Engineer: The target is a TlpA disulfide reductase family protein from Mycobacteriales, possibly a single domain of it, and the binder is a nanobody.

Target sequence: MPTLSGVMARCLGSSQPVDVGAAVAGAPTLLNLWASWCAPCREEMPVLDAYTDTPGAVRVIGVDVRDRPSSAAALVRDLNIGYPSFTDADAVAGALRAPQLLPLSYLVDTDGSVRRLPMQVLRDVDEVTETVAAALGERQRP

Starting nanobody: QVQLVESGGGLVQVGGSLRLSCVVSGSVSGVFFMGWYRQAPGKRREMVADIFHFGTTSYAGSVKGRFTISRDNAKKTSYLQMNNVKPEDTGVYYCRLLSDKDYWGQGTQVTVSS

The predicted pose of the binder on its target:
Amino acid sequence: MPTLSGVMARCLGSSQPVDVGAAVAGAPTLLNLWASWCAPCREEMPVLDAYTDTPGAVRVIGVDVRDRPSSAAALVRDLNIGYPSFTDADAVAGALRAPQLLPLSYLVDTDGSVRRLPMQVLRDVDEVTETVAAALGERQRP
Amino acid sequence: QVQLVESGGGLVQVGGSLRLSCVVSGSVSGVFFMGWYRQAPGKRREMVADIFHFGTTSYAGSVKGRFTISRDNAKKTSYLQMNNVKPEDTGVYYCRLLSDKDYWGQGTQVTVSS
């Protein structure tokens, strides 16, 4: 089982390194791998932002990979994204053993289990909600 | 030495309001978020709310619209405003601060009575 404990990443807009395992602990968390140059990511991010406003939303944290921090910051500002992201965070993708595809979303449950969501691009809030709920309901099945 | 001290817990009637405070003492480098977690008797500790250093918030579905987390960085204090409380909000509320380390307070009891 991949572990995020001890994996360090900086917050976008800050020089502060944080233990990613600690950041995702305590509540189910959707980790969304993205880059500012990734066109499907740019379409998905406003959907994830809207999802965070729904009553049942899990915590959402972006993981900016293979990107320039200044470009990532500009995109977050341009899209008015309210959820936080790690930047320069290729170590997180490495710990997840993520394929070289973007976007990718992972659900990290409170027990530390990690499941990659089957949809590469989440198209609307209902799809995010259903996919996350299914992943939580399918705990330890696959 | 870093310590988190919660205050403001107590007895509150259903539908009422209560404000919890968490003061951070000591030097803490680079706060990622502060949060509130709770544990009801016989249940696991669960996230109630987080507030990130940019001010973005995340809430448990059961409290969204009723609870508000806020932070005063100058006072090194996190607040949880609890409105329209319900019996299921009863529990011990813990303050959390994530930075270079993961810090937890000792907890404050909130009891919702009719």
């Amino acid at each position: 089982m991949p572990t995020l404990s001890g994996v360090m990443a900086r917050c976008l807009g800050s020089s502060q390194p944080v233990d990613v395992g600690a950041a995702v602990a305590g509540a189910p968390t959707l980790l969304n791998l993205w880059a500012s140059w990734c066109a499907p990511c740019r379409e998905e991010m406003p959907v994830l932002d809207a999802y965070t406003d729904t009553p049942g939303a899990v915590r959402v944290i972006g993981v900016d990979v293979r990107d320039r921090p200044s470009s990532a910051a500009a995109l977050v500002r341009d899209l008015n994204i309210g959820y936080p992201s790690f930047t320069d965070a290729d170590a997180v993708a490495g710990a997840l053993r993520a394929p070289q595809l973007l976007p990718l979303s992972y659900l990290v449950d409170t027990d530390g289990s990690v499941r990659r969501l089957p949809m590469q691009v989440l198209r609307d809030v209902d799809e995010v909600t259903e996919t996350v709920a299914a992943a939580l309901g399918e705990r330890q099945r696959p | 030495q870093v310590q988190l001290v919660e205050s403001g817990g107590g007895l509150v009637q259903v539908g009422g309001s209560l404000r919890l405070s968490c003061v951070v003492s000591g030097s803490v480098s680079g706060v990622f978020f502060m949060g509130w977690y709770r544990q009801a008797p016989g249940k696991r500790r669960e996230m109630v709310a987080d507030i990130f250093h940019f001010g973005t918030t995340s809430y448990a579905g059961s409290v969204k619209g009723r609870f508000t987390i806020s932070r005063d960085n100058a006072k090194k204090t996190s607040y949880l405003q609890m409105n329209n409380v319900k019996p299921e909000d009863t529990g011990v509320y813990y303050c959390r601060l994530l930075s270079d380390k993961d810090y937890w307070g000792q907890g404050t009891q909130v009891t919702v009575s009719s």

Where is the site?

Analyst: It consists mostly of target loops, with parts of helices and a strand. Numbering is sequential along each chain, rather than by an antibody scheme. All structures and binding effects here are computed, not measured, and may be mistaken.

Engineer: The first trial is p.Phe32Tyr in CDR1, where the binder's ring rests against target Cys11, Val18, Ala23 and Phe86. What happens?

Analyst: Predicted affinity decreases sharply, and the complex has no reliable pose. That greasy patch may have no room or partner for a hydroxyl.

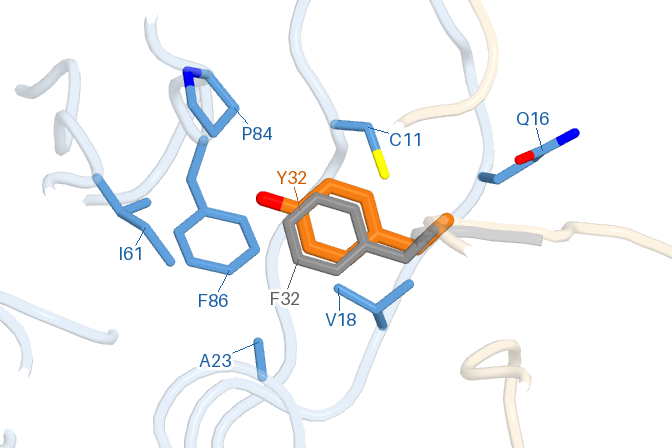
p.Phe32Tyr near target Cys11, Val18, Ala23 and Phe86, with the old side chain gray, the new one orange and target residues blue. Throughout, dashed lines are the polar contacts of just the one model drawn; a bond that most other predictions lack is treated as absent in the text.

Engineer: What if p.Phe32Tyr comes with p.Ser58Asp, at a CDR2 serine that grazes target Arg59?

Analyst: The pair comes out far behind in the prediction, with its placement uncertain. The tyrosine alone already does that, so the aspartate's effect is unknown.

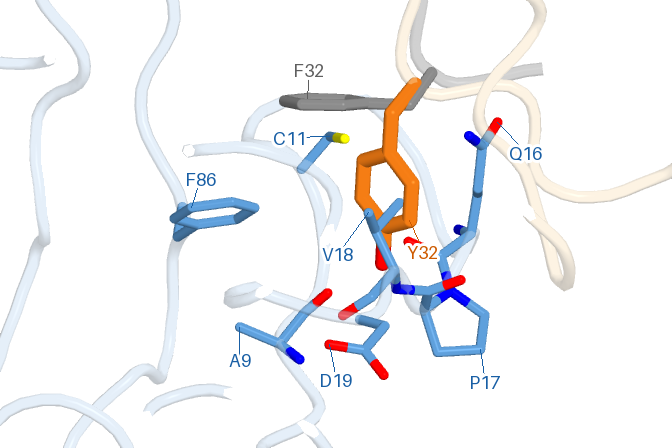
p.Phe32Tyr overlaid on the earlier pose, near target Cys11, Val18 and Phe86.

Engineer: Binder Asp50 in CDR2 forms a salt bridge with target Arg59, and Asp102 in CDR3 brushes target Ala22. How do p.Asp50Ser and p.Asp102Gly fare together?

Analyst: Computed binding goes down steeply, and no dependable pose emerges. Losing the charge pair is a plausible cause, though this trial cannot separate the edits.

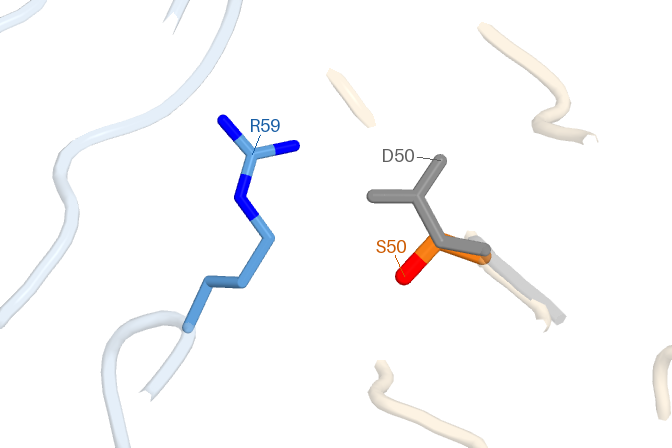
p.Asp50Ser overlaid on the earlier pose, beside target Arg59.

Engineer: Next, p.Phe32Trp joins p.Leu98Trp. Binder Phe32 sits in its greasy patch, while Leu98 in CDR3 lies against target Val18, Ala22 and Ala23. The result?

Analyst: This variant is predicted to bind far more weakly, with no trustworthy contacts. Either bulky ring, or both, may crowd the interface.

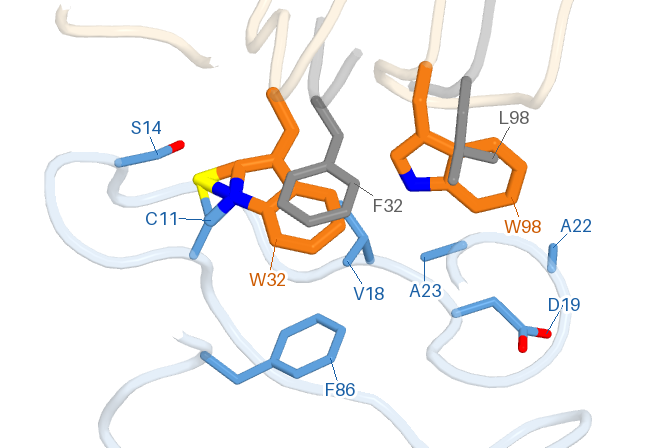
p.Phe32Trp and p.Leu98Trp near target Val18, Ala22, Ala23 and Phe86.

Engineer: Binder His53 in CDR2 skims target Cys11, Leu12 and Ser14. What does p.His53Phe do?

Analyst: Predicted affinity decreases. The phenylalanine only grazes target Gly13, so it seems to give up a polar group without finding anywhere to bury its ring.

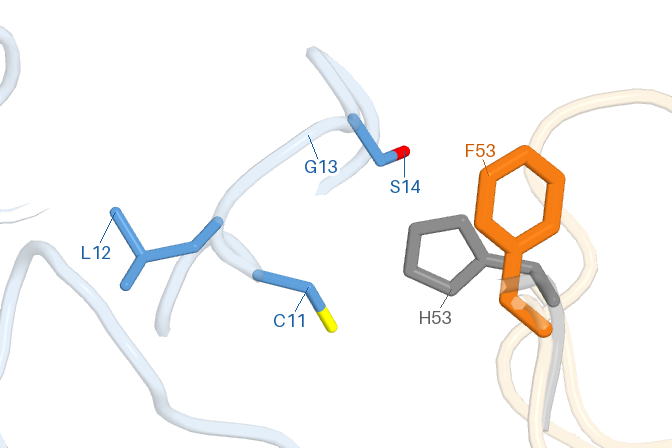
p.His53Phe beside target Cys11, Leu12, Gly13 and Ser14.

Engineer: Now p.Leu98Trp comes with p.Phe33Leu. Binder Leu98 meets target Val18, Ala22 and Ala23, and Phe33 in CDR1 lightly touches target Ala23 and Arg59. What follows?

Analyst: Computed binding goes down a long way, and the pose is unresolved. Both variants with binder Trp98 fare badly, which suggests crowding, but neither isolates it.

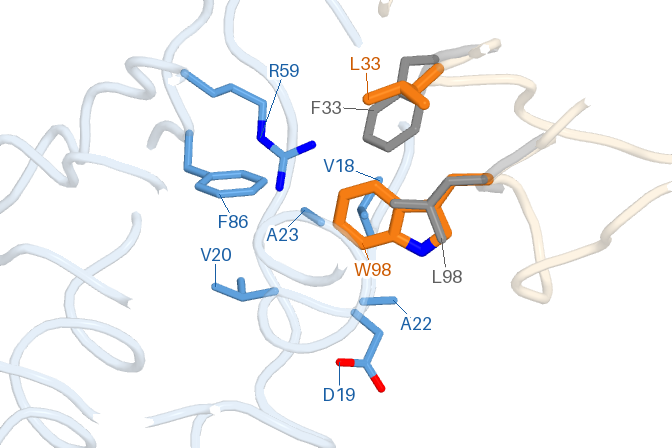
p.Leu98Trp and p.Phe33Leu overlaid on the earlier pose, near target Val18, Ala22, Ala23 and Arg59.

Engineer: What about p.Asp50Phe alone, replacing the salt-bridge partner of target Arg59?

Analyst: It comes out far behind in the prediction, without a credible pose. An aromatic ring can stack on arginine, but this position appears to need the small, charged carboxylate, consistent with the serine variant.

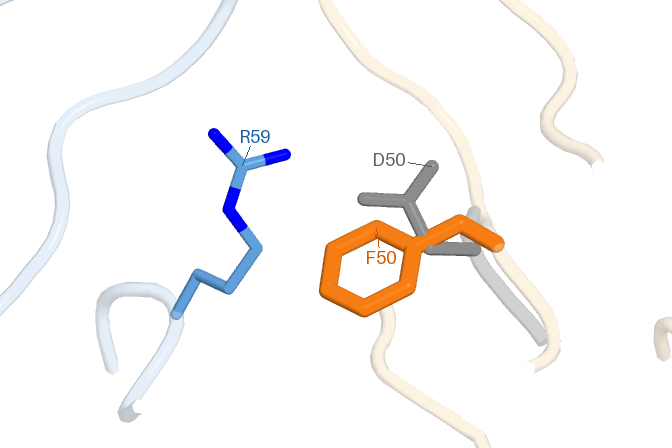
p.Asp50Phe overlaid on the earlier pose, beside target Arg59.

Engineer: And p.Ser58Gly, at the binder serine that just reaches target Arg59?

Analyst: Predicted affinity decreases greatly, and the placement becomes unreliable. So faint a contact doesn't explain that. Glycine might loosen the end of CDR2.

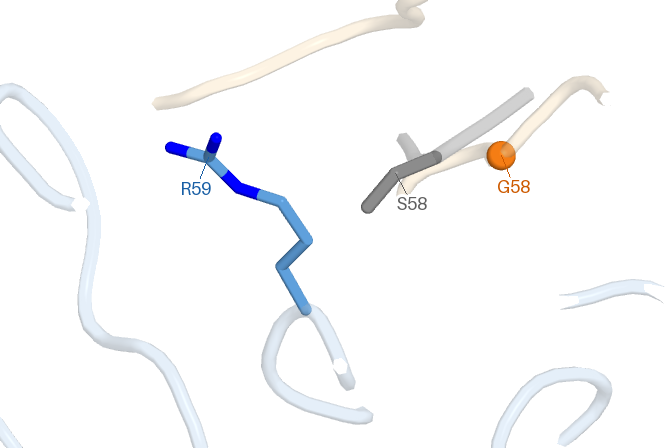
p.Ser58Gly beside target Arg59.

Engineer: With p.Phe32Ile, a branched side chain replaces the ring against target Cys11, Val18, Ala23 and Phe86. How does it compare?

Analyst: The design is predicted to bind much more weakly, with no settled pose. Given the tyrosine and tryptophan variants too, the patch seems to require phenylalanine's shape as well as its hydrophobicity.

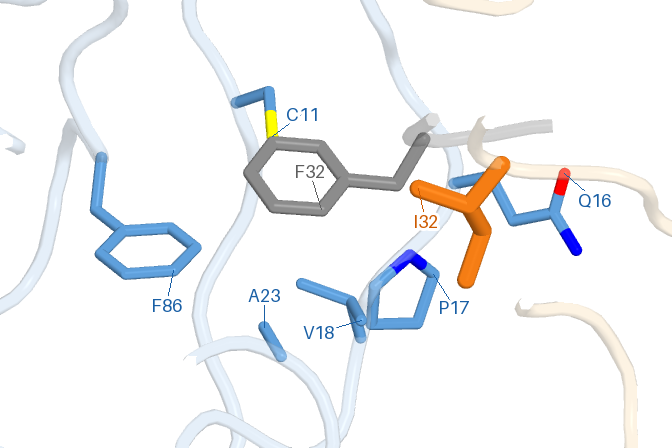
p.Phe32Ile near target Cys11, Val18, Ala23 and Phe86.

Engineer: Binder Phe52 in CDR2 leans on target Arg59 and Pro84. What comes of p.Phe52Gln?

Analyst: Computed binding goes down sharply, leaving the pose in doubt. A flexible amide probably cannot replace a broad ring against arginine and proline.

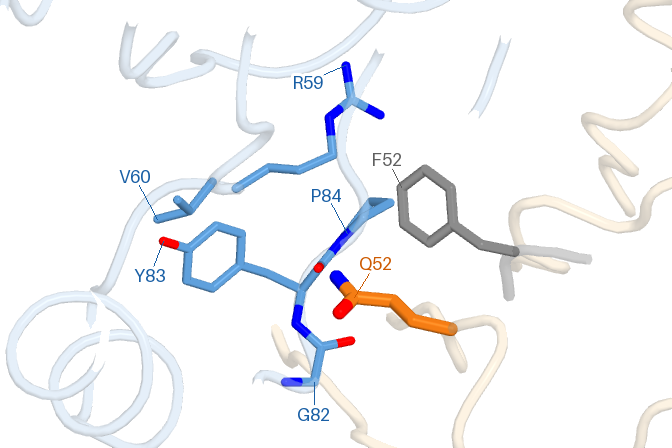
p.Phe52Gln near target Arg59, Gly82 and Pro84.

Engineer: And p.Phe52Asn, replacing that same ring on target Arg59 and Pro84?

Analyst: In the prediction it comes out far behind, again with no firm placement. The shorter amide presumably lacks the same nonpolar surface.

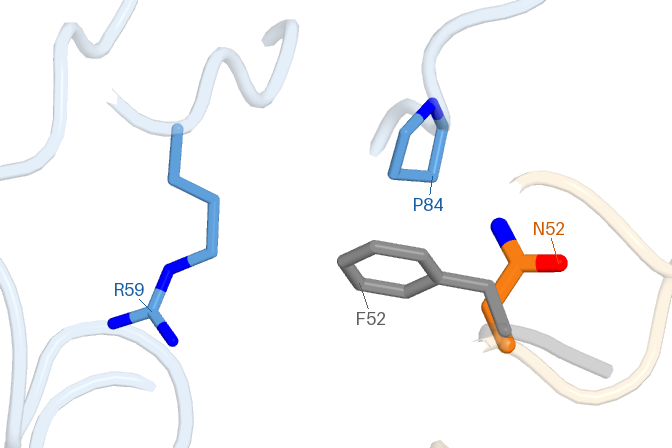
p.Phe52Asn overlaid on the earlier pose, near target Arg59 and Pro84.

Engineer: Binder Thr56 in CDR2 hydrogen-bonds to the backbone of target Gly82. What does p.Thr56Lys do?

Analyst: Predicted affinity increases, and this replaces the starting nanobody as the best design so far. The lysine forms a salt bridge with target Asp53, hydrogen-bonds to Thr52, and lies against Thr52 and Gly82. Its length likely carries a positive charge to an acidic helix that threonine cannot reach.

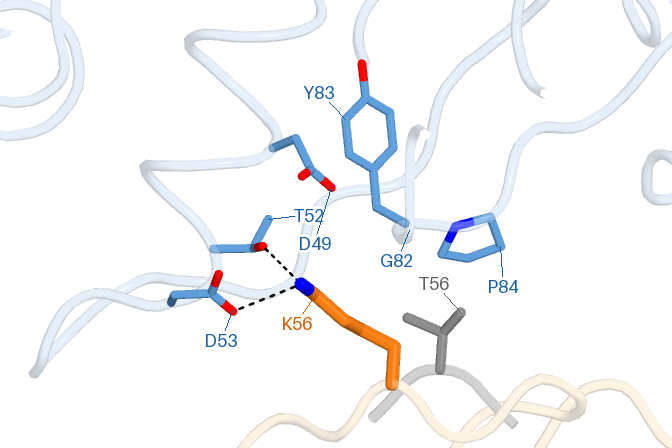
p.Thr56Lys near target Asp49, Thr52, Asp53 and Gly82.

Engineer: With binder Lys56 kept, what about p.Asp102Glu, where the aspartate brushes target Ala22?

Analyst: It is predicted to bind more weakly than the best design so far. Glutamate makes the same faint contact, so the contacts leave the loss unexplained.

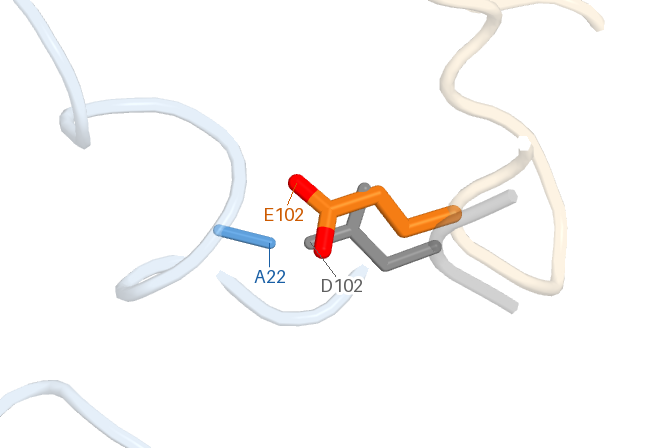
p.Asp102Glu beside target Ala22.

Engineer: Binder Phe54 in CDR2 now grazes target Leu12, and Asp100 in CDR3 rests on target Gln16. How do p.Phe54Gly and p.Asp100Arg fare together?

Analyst: Computed binding goes up, and both edits join the best design so far. The glycine makes no lasting contact, the arginine skims target Gln16, Pro17 and Val18, and binder Tyr37 loses its packing against target Gly26. These contacts don't account for the gain, and neither edit can take the credit alone.

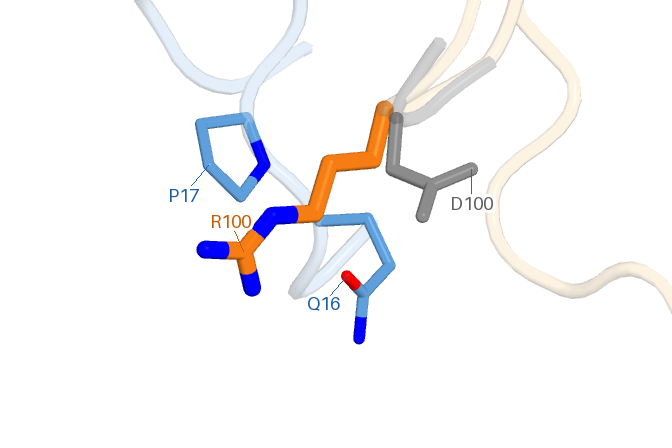
p.Asp100Arg beside target Gln16 and Pro17.

Engineer: On that design, p.Phe52Thr replaces the ring lying on target Arg59 and Pro84. What happens?

Analyst: Predicted affinity decreases steeply. Threonine still meets target Pro84 but misses Arg59, and binder Ser58 also loses its packing on that arginine. As with the amides, the likely problem is the missing broad face that spans both target residues.

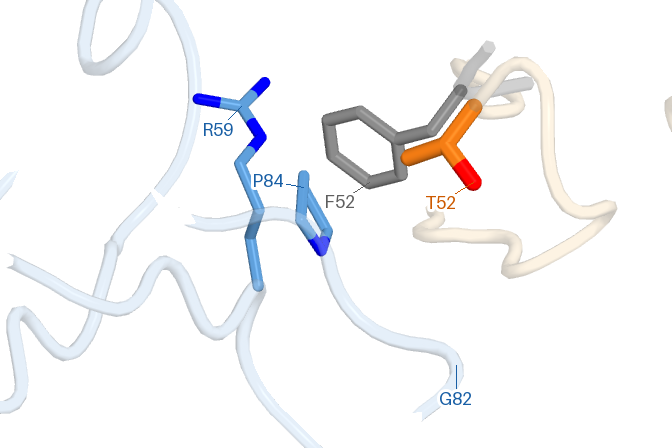
p.Phe52Thr near target Arg59, Gly82 and Pro84.

Engineer: In the best design so far, binder Leu98 sits against target Ala22 and Ala23. What does p.Leu98Val do?

Analyst: It comes out ahead in the prediction and is kept. Valine still meets both alanines, while binder Ser29, Phe32 and Phe33 gain packing on target Gln16, Val18 and Arg59, respectively. Binder Met47 loses a backbone hydrogen bond with target Gly26, and Ser58 its packing on Arg59. A smaller side chain may let CDR1 settle closer, which also fits the tryptophan variants.

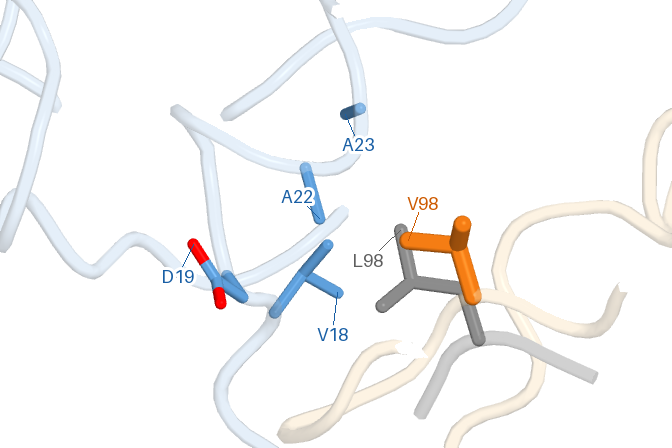
p.Leu98Val near target Val18, Asp19, Ala22 and Ala23.

Engineer: Which design is best overall?

Analyst: The one carrying p.Phe54Gly, p.Thr56Lys, p.Leu98Val and p.Asp100Arg. It is predicted to bind far more tightly than the starting nanobody, with a confidently modelled interface.

Final nanobody: QVQLVESGGGLVQVGGSLRLSCVVSGSVSGVFFMGWYRQAPGKRREMVADIFHGGKTSYAGSVKGRFTISRDNAKKTSYLQMNNVKPEDTGVYYCRLVSRKDYWGQGTQVTVSS

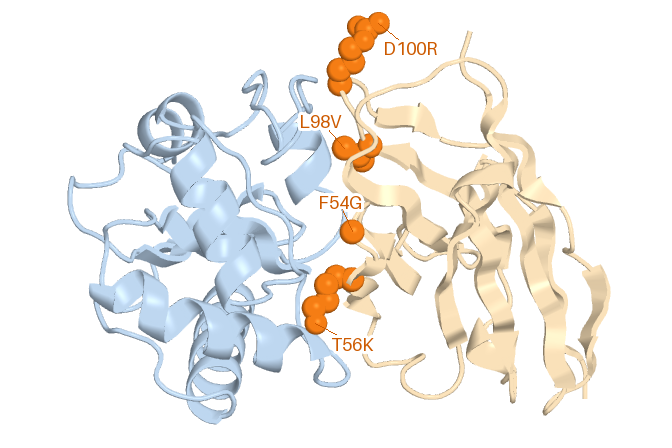
The final complex, with the target pale blue, the binder pale orange and the changed side chains as orange spheres.

Engineer: What does this target want from a binder?

Analyst: The predictions favor phenylalanine at binder position 32, against target Cys11, Val18, Ala23, Ile61, Pro84 and Phe86, and at 52, across target Arg59, Ile61 and Pro84. They favor aspartate at binder position 50 to pair with target Arg59, and lysine at 56, which in the final model bridges to target Asp49 and Asp53. At binder position 98, a compact hydrophobic valine suits target Ala22 and Ala23. Binder Gly54 and Arg100 are supported only as a pair.

Binder Tyr37 hydrogen-bonds to target Arg59, and binder Arg96 to the backbone of target Ala22 and Ala25, though no trial tests either.

As for what to avoid in the binder, the predictions argue against reshaping the ring at 32, smaller polar residues at 52, removing the charge at 50 and, less certainly, bulk at 98. Even light contacts deserve care, since phenylalanine at 53, glycine at 58 and glutamate at 102 each lower predicted affinity.